User: How can a nanobody cover a site where aromatic and aliphatic side chains lie among many acidic ones? The target is a DUF7660 domain-containing protein from Pseudomonadota.

Target sequence: MSVDDPRIVDLDVLLETVHDESTFIDFVDALAADFALEKELEDGKPVPYSAGLLGWENGTIDNFLGASARWGETGVFADKQNPWRRCAHILYAGKWYE

Starting nanobody: EVQLVESGGGLVQPGGSLRLSCAASIFNFSNSPMSWVRQAPGKGLEWVAVIFPSGTLTDYVDSVKGRFTISRDNAKKSLYLQMNSLRAEDTAVYYCARGKGPPPKRRGGSVVRGQGTLVTVSS

Backbone model:
């Protein structure tokens, strides 16, 4: 399935720009907009069971935050020189990590 | 619902190379991070590598950094692991997995869905 909407942001690319508070806030805002856009594109219609159109697997606050915390415990993409990007990675994992 | 088929394993000498493949039946493959995990004889699952949807964000367990390269082809819904400079300790059944990173310290290993592909590194 191909989703072609100019409002879709490449979150991987945006994540690489994170280096300070302002760019971190921009990423968090884009992540929230990505969730909202997925809901809009689905227009209330059922989707395949495993994940939504834009790849969201965690759709409740507790599941999202729990997944972020568990990802943070793993140390993947840890970077002491850029803690803002590290935190952005942790939140991004809330979208898809189990 | 999700079917992952690993291939490319075999018997190889130390210092040799293998390329593993994973064919994924995941409708949103292009939006999913993908991982390789492995299970050595008598041991639990060990995360090996992760690749994010763009294909440009990757990370590896320290023991394989510089030797293994994870890659993906979103058009073919395929995931790859190029393994170079293989060592005896790389002997394991290798599995691909959607979204899996290293397991959290408190939860232990993850459940894998495929049959895996056996890599044996021996003289």
């Amino acid at each position: 399935m191909s989703v072609d909407d100019p409002r879709i942001v490449d979150l991987d690319v945006l994540l690489e720009t994170v280096h300070d508070e302002s760019t971190f806030i921009d990423f968090v805002d884009a992540l929230a907009a990505d969730f909202a856009l997925e809901k809009e594109l689905e227009d209330g219609k059922p989707v395949p069971y495993s994940a939504g159109l834009l790849g969201w697997e965690n759709g409740t606050i507790d599941n999202f935050l729990g997944a972020s915390a568990r990802w943070g415990e793993t140390g993947v993409f840890a970077d002491k020189q850029n803690p803002w990007r590290r935190c952005a990675h942790i939140l991004y994992a809330g979208k898809w990590y189990e | 619902e999700v079917q992952l088929v690993e291939s490319g394993g075999g018997l190889v000498q130390p210092g040799g190379s293998l390329r593993l493949s994973c064919a994924a039946s995941i409708f949103n493959f292009s939006n999913s991070p993908m991982s390789w995990v492995r299970q050595a004889p008598g041991k639990g699952l060990e995360w090996v590598a992760v690749i994010f949807p763009s294909g440009t964000l990757t990370d590896y367990v320290d023991s394989v950094k510089g030797r293994f390269t994870i890659s993906r082809d979103n058009a073919k819904k395929s995931l790859y692991l190029q393994m170079n400079s293989l060592r005896a300790e790389d002997t394991a059944v290798y599995y691909c997995a959607r979204g899996k990173g290293p397991p959290p310290k408190r939860r232990g290993g993850s459940v894998v869905r495929g049959q895996g592909t056996l890599v044996t590194v021996s003289s």

Advisor: It has to bury nonpolar surface without stripping water from charged groups and leaving them unpartnered. Every effect on binding described here comes from a computed assessment of a modelled structure, and neither structures nor outcomes are measured. Numbering is sequential along each chain, with no antibody scheme.

User: What does glycine 101 to glutamine do in CDR3?

Advisor: Its predicted effect is negative, so the starting sequence remains the working design. Gly101 only grazes the target's Trp71 and Tyr97, and the mutant has no reliable modelled pose. There may be little room for a side chain, or the loop may need glycine's flexibility.

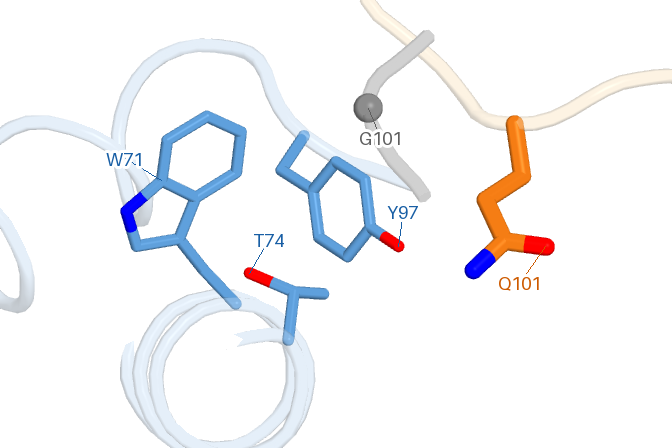
Glycine 101 to glutamine, overlaid on the earlier pose near target Trp71 and Tyr97, with the old residue gray, the new orange and the target's residues blue. In every panel, a dashed line is a polar contact in that particular model; only those that persist from model to model count as bonds in the text.

User: And leucine 57 to glutamate, in CDR2?

Advisor: The predicted effect is strongly negative. Leu57 rests against the target's Asp12 and Glu16, whereas the mutant cannot be placed with confidence. Repulsion between the new carboxylate and those acids is a plausible cause.

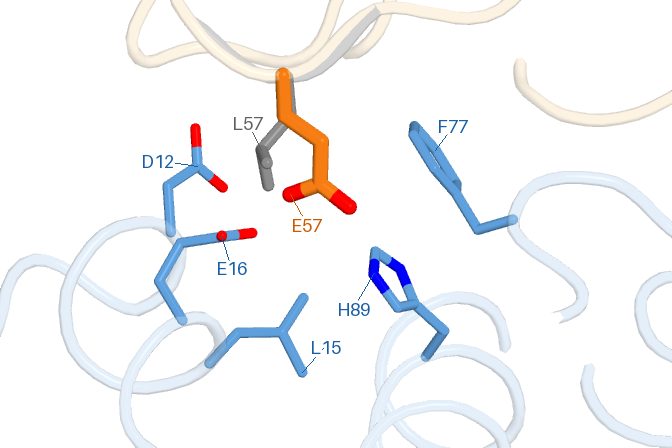
Leucine 57 to glutamate, overlaid on the earlier pose near target Asp12, Glu16 and Phe77.

User: What about proline 33 to phenylalanine in CDR1?

Advisor: This has a large negative predicted effect. Pro33 lies against the target's Trp96, and no dependable pose emerges with phenylalanine. The larger ring may not fit, and losing proline may also loosen the loop.

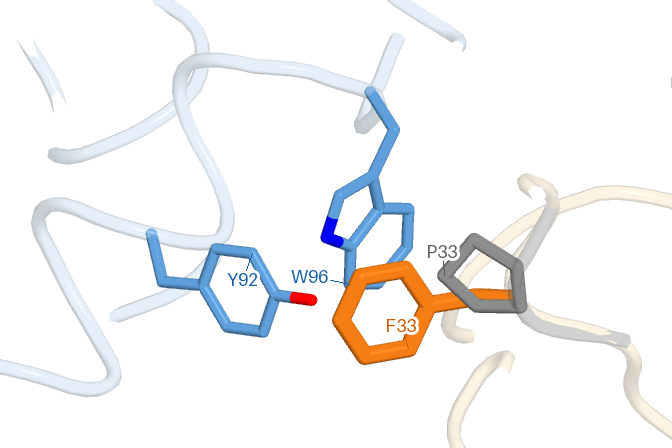
Proline 33 to phenylalanine, overlaid on the earlier pose beside target Tyr92 and Trp96.

User: How does asparagine 31 to histidine fare in the same loop?

Advisor: The predicted effect is positive, and this mutant becomes the working design. Asn31 hydrogen-bonds to the backbone of target Leu53 and touches Leu54. His31 gives up that bond but packs against both Ile8 and Leu54, while the binder's Leu57 gains contact with target Phe77. The broader packing seems to outweigh the lost bond.

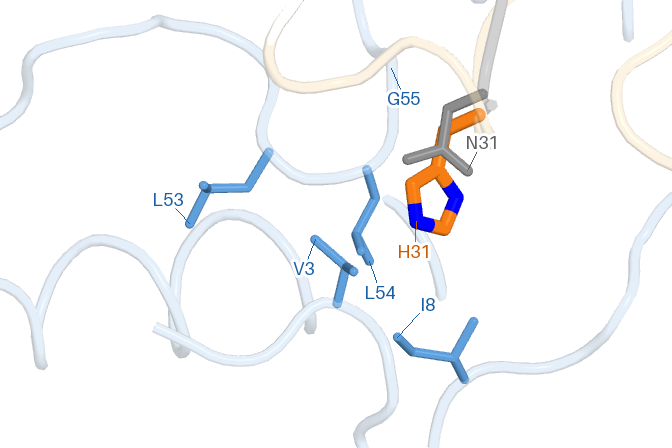
Asparagine 31 to histidine, with target Ile8, Leu53 and Leu54.

User: What happens with leucine 57 to lysine?

Advisor: It is strongly negative in the prediction. Leucine's contacts with target Asp12, Glu16 and Phe77 give way to an uncertain pose. A positive charge might seem suited to those acids, but both lysine and glutamate do badly, suggesting that leucine's shape and nonpolar surface matter more than charge pairing.

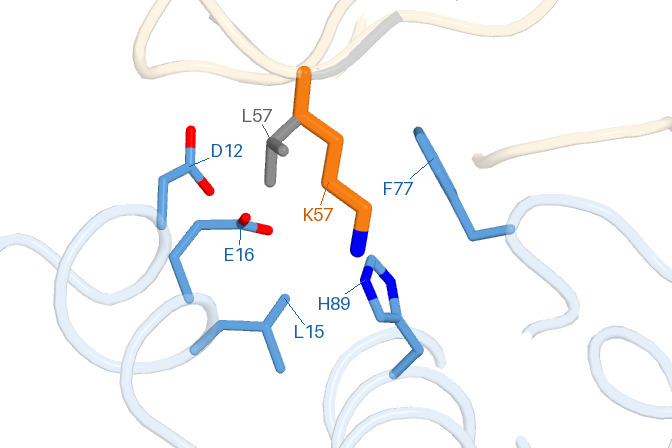
Leucine 57 to lysine, overlaid on the earlier pose near target Asp12, Glu16 and Phe77.

User: And phenylalanine 52 to leucine, also in CDR2?

Advisor: Here the predicted effect is positive, so Leu52 joins His31 in the working design. Phe52 touches the target's Asp12, Phe77, Tyr92 and Trp96, and leucine keeps the aromatic partners while releasing Asp12. The binder's Val50 also gains contact with target Phe77, and its Arg107 with target Arg70. A smaller hydrophobic side chain may let the surfaces settle together.

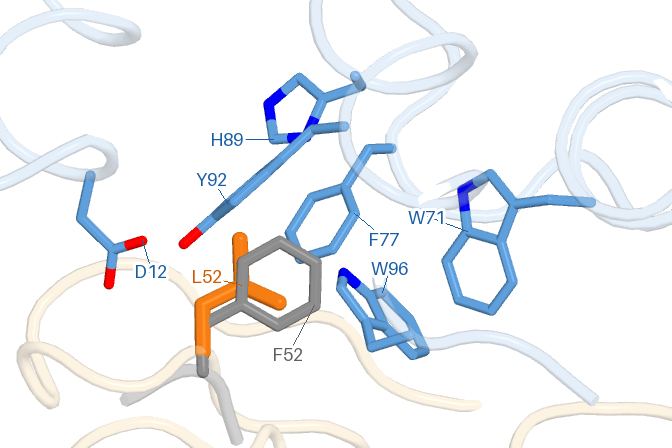
Phenylalanine 52 to leucine, with target Asp12, Phe77, Tyr92 and Trp96.

User: What does valine 50 to methionine do nearby?

Advisor: Its predicted effect is negative. Val50 sits against the target's Phe77, while methionine reaches Trp71 and Trp96 instead. The Phe77 contact may be worth more, or ordering a long, flexible side chain may cost more than it returns.

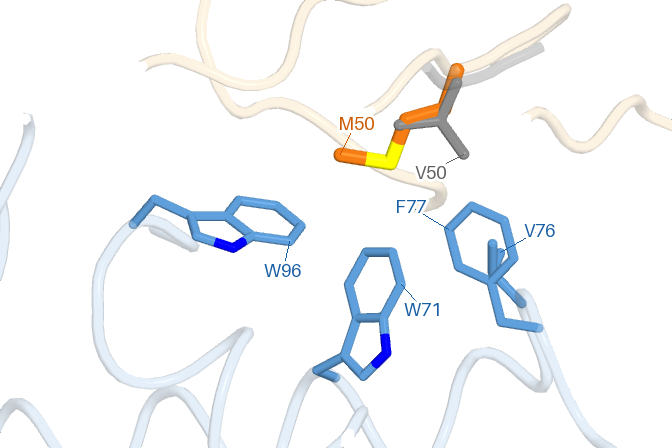
Valine 50 to methionine, with target Trp71, Phe77 and Trp96.

User: Suppose leucine 57 to lysine comes together with aspartate 59 to phenylalanine.

Advisor: The pair has a strongly negative predicted effect. In the working design's CDR2, Leu57 touches target Asp12, Glu16 and Phe77, while Asp59 lies against target Val76 and Phe77 and hydrogen-bonds to the latter's backbone. The mutant has no trustworthy pose. Lys57 is already very unfavorable without this partner, so the part played by Phe59 is unknown.

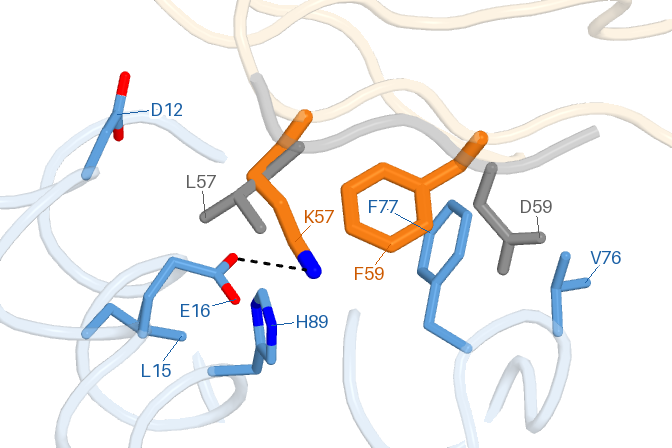
Leucine 57 to lysine and aspartate 59 to phenylalanine, with target Asp12, Glu16, Val76 and Phe77.

User: How about serine 54 to glycine, in CDR2?

Advisor: The prediction is negative. Ser54 packs against the target's Asp12 and hydrogen-bonds to it through both side chain and backbone, but glycine keeps only the backbone bond. The binder's Thr56 gains a hydrogen bond to target Glu16, and its Arg107 stops packing against target Arg70. The new bond apparently cannot make up for these losses.

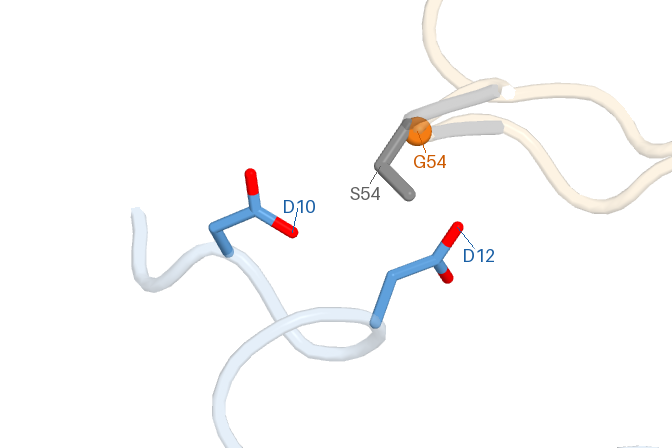
Serine 54 to glycine, with target Asp10 and Asp12.

User: What comes of leucine 52 to asparagine with proline 102 to aspartate?

Advisor: A large negative effect is predicted. Leu52 contacts the target's Phe77, Tyr92 and Trp96. Pro102, in CDR3, rests on target Thr74 and Val76, and its backbone hydrogen-bonds to Tyr97. The mutant cannot be positioned reliably. Both substitutions put polar groups where nonpolar ones pack, a likely penalty, but their shares cannot be separated.

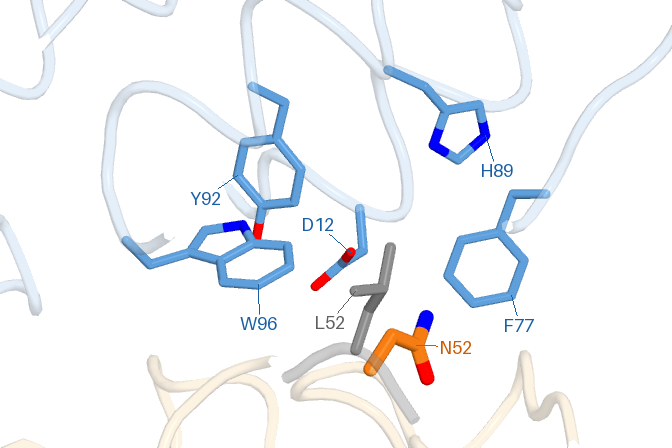
Leucine 52 to asparagine, with target Phe77, Tyr92 and Trp96.

User: And arginine 106 to methionine, in CDR3?

Advisor: The predicted effect is neutral, and Arg106 stays. Arginine only brushes the target's Arg70, and methionine finds no stable partner. The binder's Lys100 loses its salt bridge to target Glu98, while its Arg107 loses both packing and a like-charge approach to target Arg70. Those changes may offset one another.

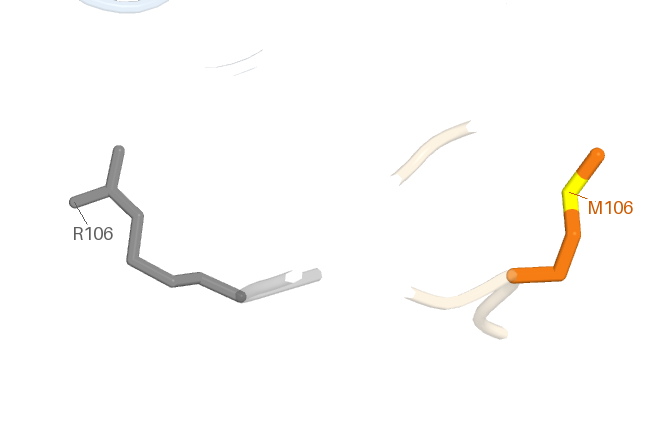
Arginine 106 to methionine, with the old binder overlaid on the new pose and no target residue close enough to draw.

User: What does aspartate 59 to leucine do?

Advisor: Its predicted effect is strongly negative. Leucine still touches the target's Val76, but loses aspartate's packing against Phe77 and the hydrogen bond to that residue's backbone. The binder's framework Trp47 also loses target Val76, and its Val50 loses target Phe77. The aspartate's bond may hold this target loop in place for the surrounding packing, and a new contact between binder Arg106 and target Glu73 does not compensate.

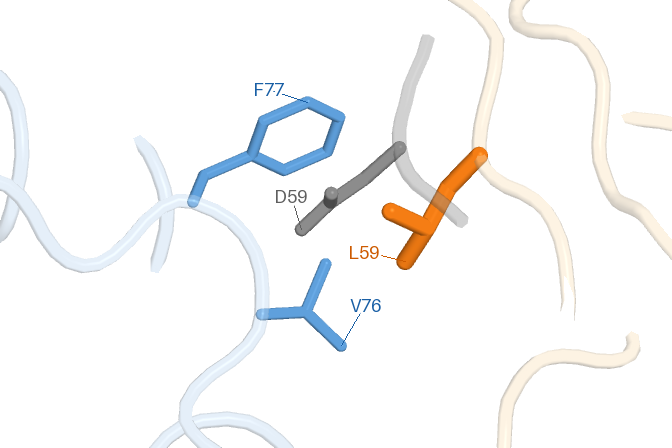
Aspartate 59 to leucine, with target Val76 and Phe77.

User: How does leucine 52 to methionine compare?

Advisor: The predicted effect is negative. Both side chains touch the target's Phe77, Tyr92 and Trp96, so the contacts do not explain the difference. Leucine's compact, branched shape may fit better than either flexible methionine or bulky phenylalanine.

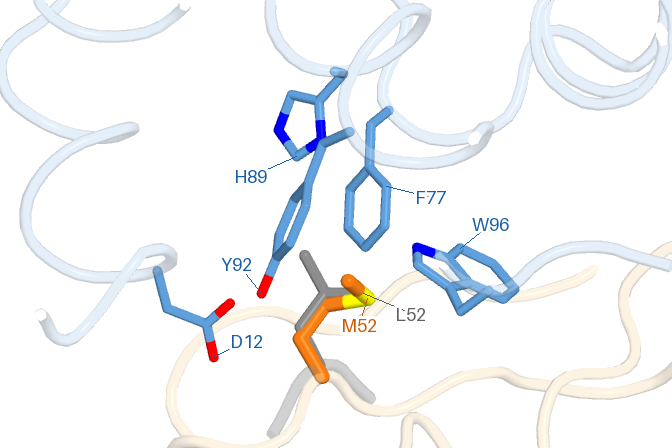
Leucine 52 to methionine, with target Phe77, Tyr92 and Trp96.

User: What about arginine 106 to histidine?

Advisor: Essentially no change is predicted. Histidine lacks even arginine's glancing contact with target Arg70, and the binder's Arg107 stops packing against that residue. Neither contact seems to contribute much.

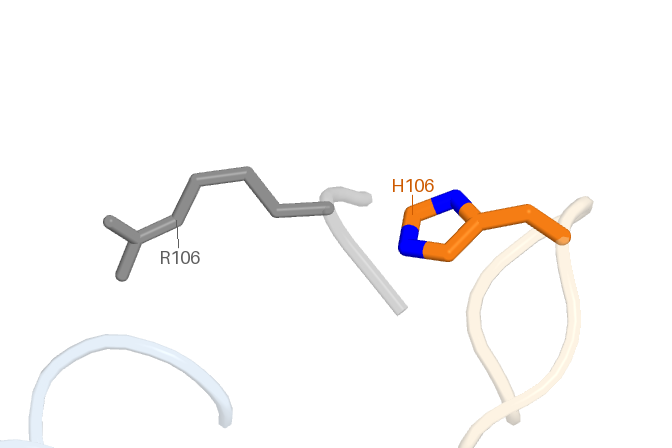
Arginine 106 to histidine, with the old binder overlaid on the new pose and no target residue within drawing range.

User: And arginine 106 to asparagine?

Advisor: Again the predicted effect is neutral, so the working design keeps arginine. Asparagine makes no lasting contact in place of the faint one with target Arg70. Such different side chains faring alike suggests that position 106 mostly faces solvent in this design.

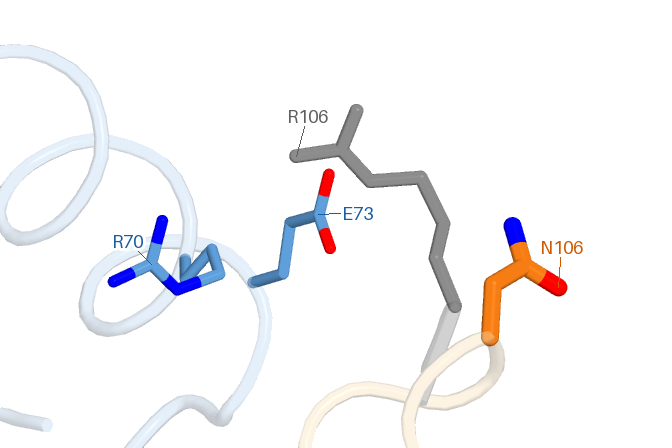
Arginine 106 to asparagine, with target Arg70 and Glu73.

User: What happens with phenylalanine 27 to valine plus proline 104 to threonine?

Advisor: Together they have a positive predicted effect, and both enter the working design. In CDR1, Phe27 lies against the target's Leu53, whereas Val27 meets Tyr49. In CDR3, Pro104 only skims target Tyr97, whereas Thr104 hydrogen-bonds to Glu73 and packs against Glu73 and Thr74. The binder's Arg106 now packs against target Arg70 and Glu73, and its Arg107 no longer holds a like charge near Arg70. Threonine can donate a hydrogen bond where proline cannot, which may help, but neither substitution appears alone, so neither can take the credit.

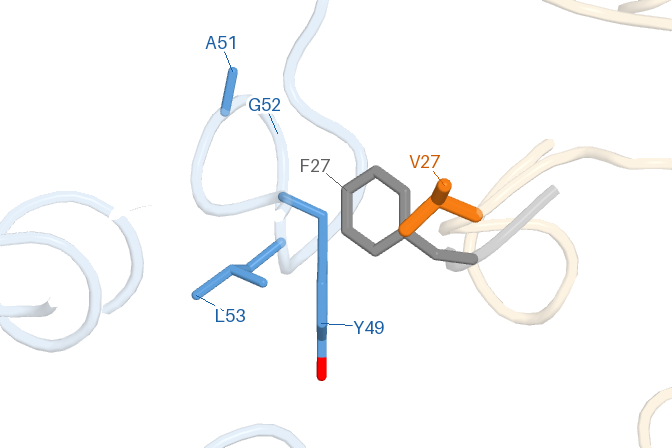
Phenylalanine 27 to valine, with target Tyr49, Gly52 and Leu53.

User: Which design comes out best overall?

Advisor: The one combining phenylalanine 27 to valine, asparagine 31 to histidine, phenylalanine 52 to leucine and proline 104 to threonine. Relative to the start, the predicted effect is strongly positive, and the interface is modelled with confidence.

Final nanobody: EVQLVESGGGLVQPGGSLRLSCAASIVNFSHSPMSWVRQAPGKGLEWVAVILPSGTLTDYVDSVKGRFTISRDNAKKSLYLQMNSLRAEDTAVYYCARGKGPPTKRRGGSVVRGQGTLVTVSS

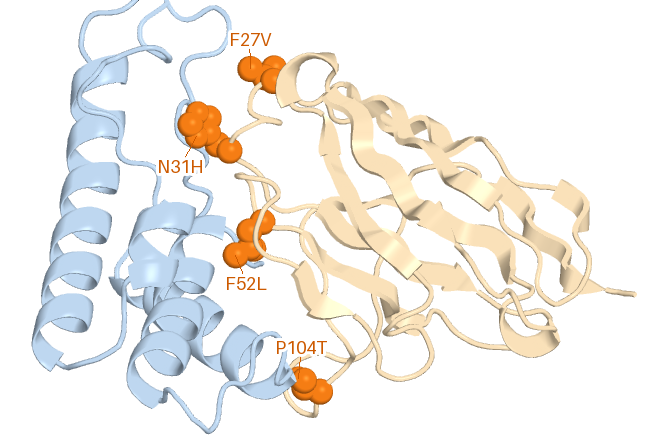
The whole final complex, with the target pale blue, the binder pale orange and the side chains that differ from the start as orange spheres.

User: So what does this target want from a binder?

Advisor: The predictions favor compact nonpolar side chains against the target's aromatic patch of Trp71, Phe77, Tyr92 and Trp96, supplied by the binder's Pro33, Val50, Leu52 and Leu57. Around them they favor well-placed polar groups: Ser54 bonding to target Asp12, and especially Asp59 bonding to the backbone of target Phe77.

In CDR1, they prefer His31 against target Leu54, and they favor Val27 jointly with CDR3's Thr104, which bonds to target Glu73. The final CDR3 also keeps Gly101, rests Pro102 on target Thr74 and Val76, and forms salt bridges from Arg98 to target Glu57 and from Arg106 to target Glu73. Position 106 is tolerant before that bridge forms, but may not be afterward.

The predictions argue against either charge at binder position 57, added bulk at 33, 50 or 101, methionine in place of Leu52, and giving up the side-chain hydrogen bonds at 54 or 59.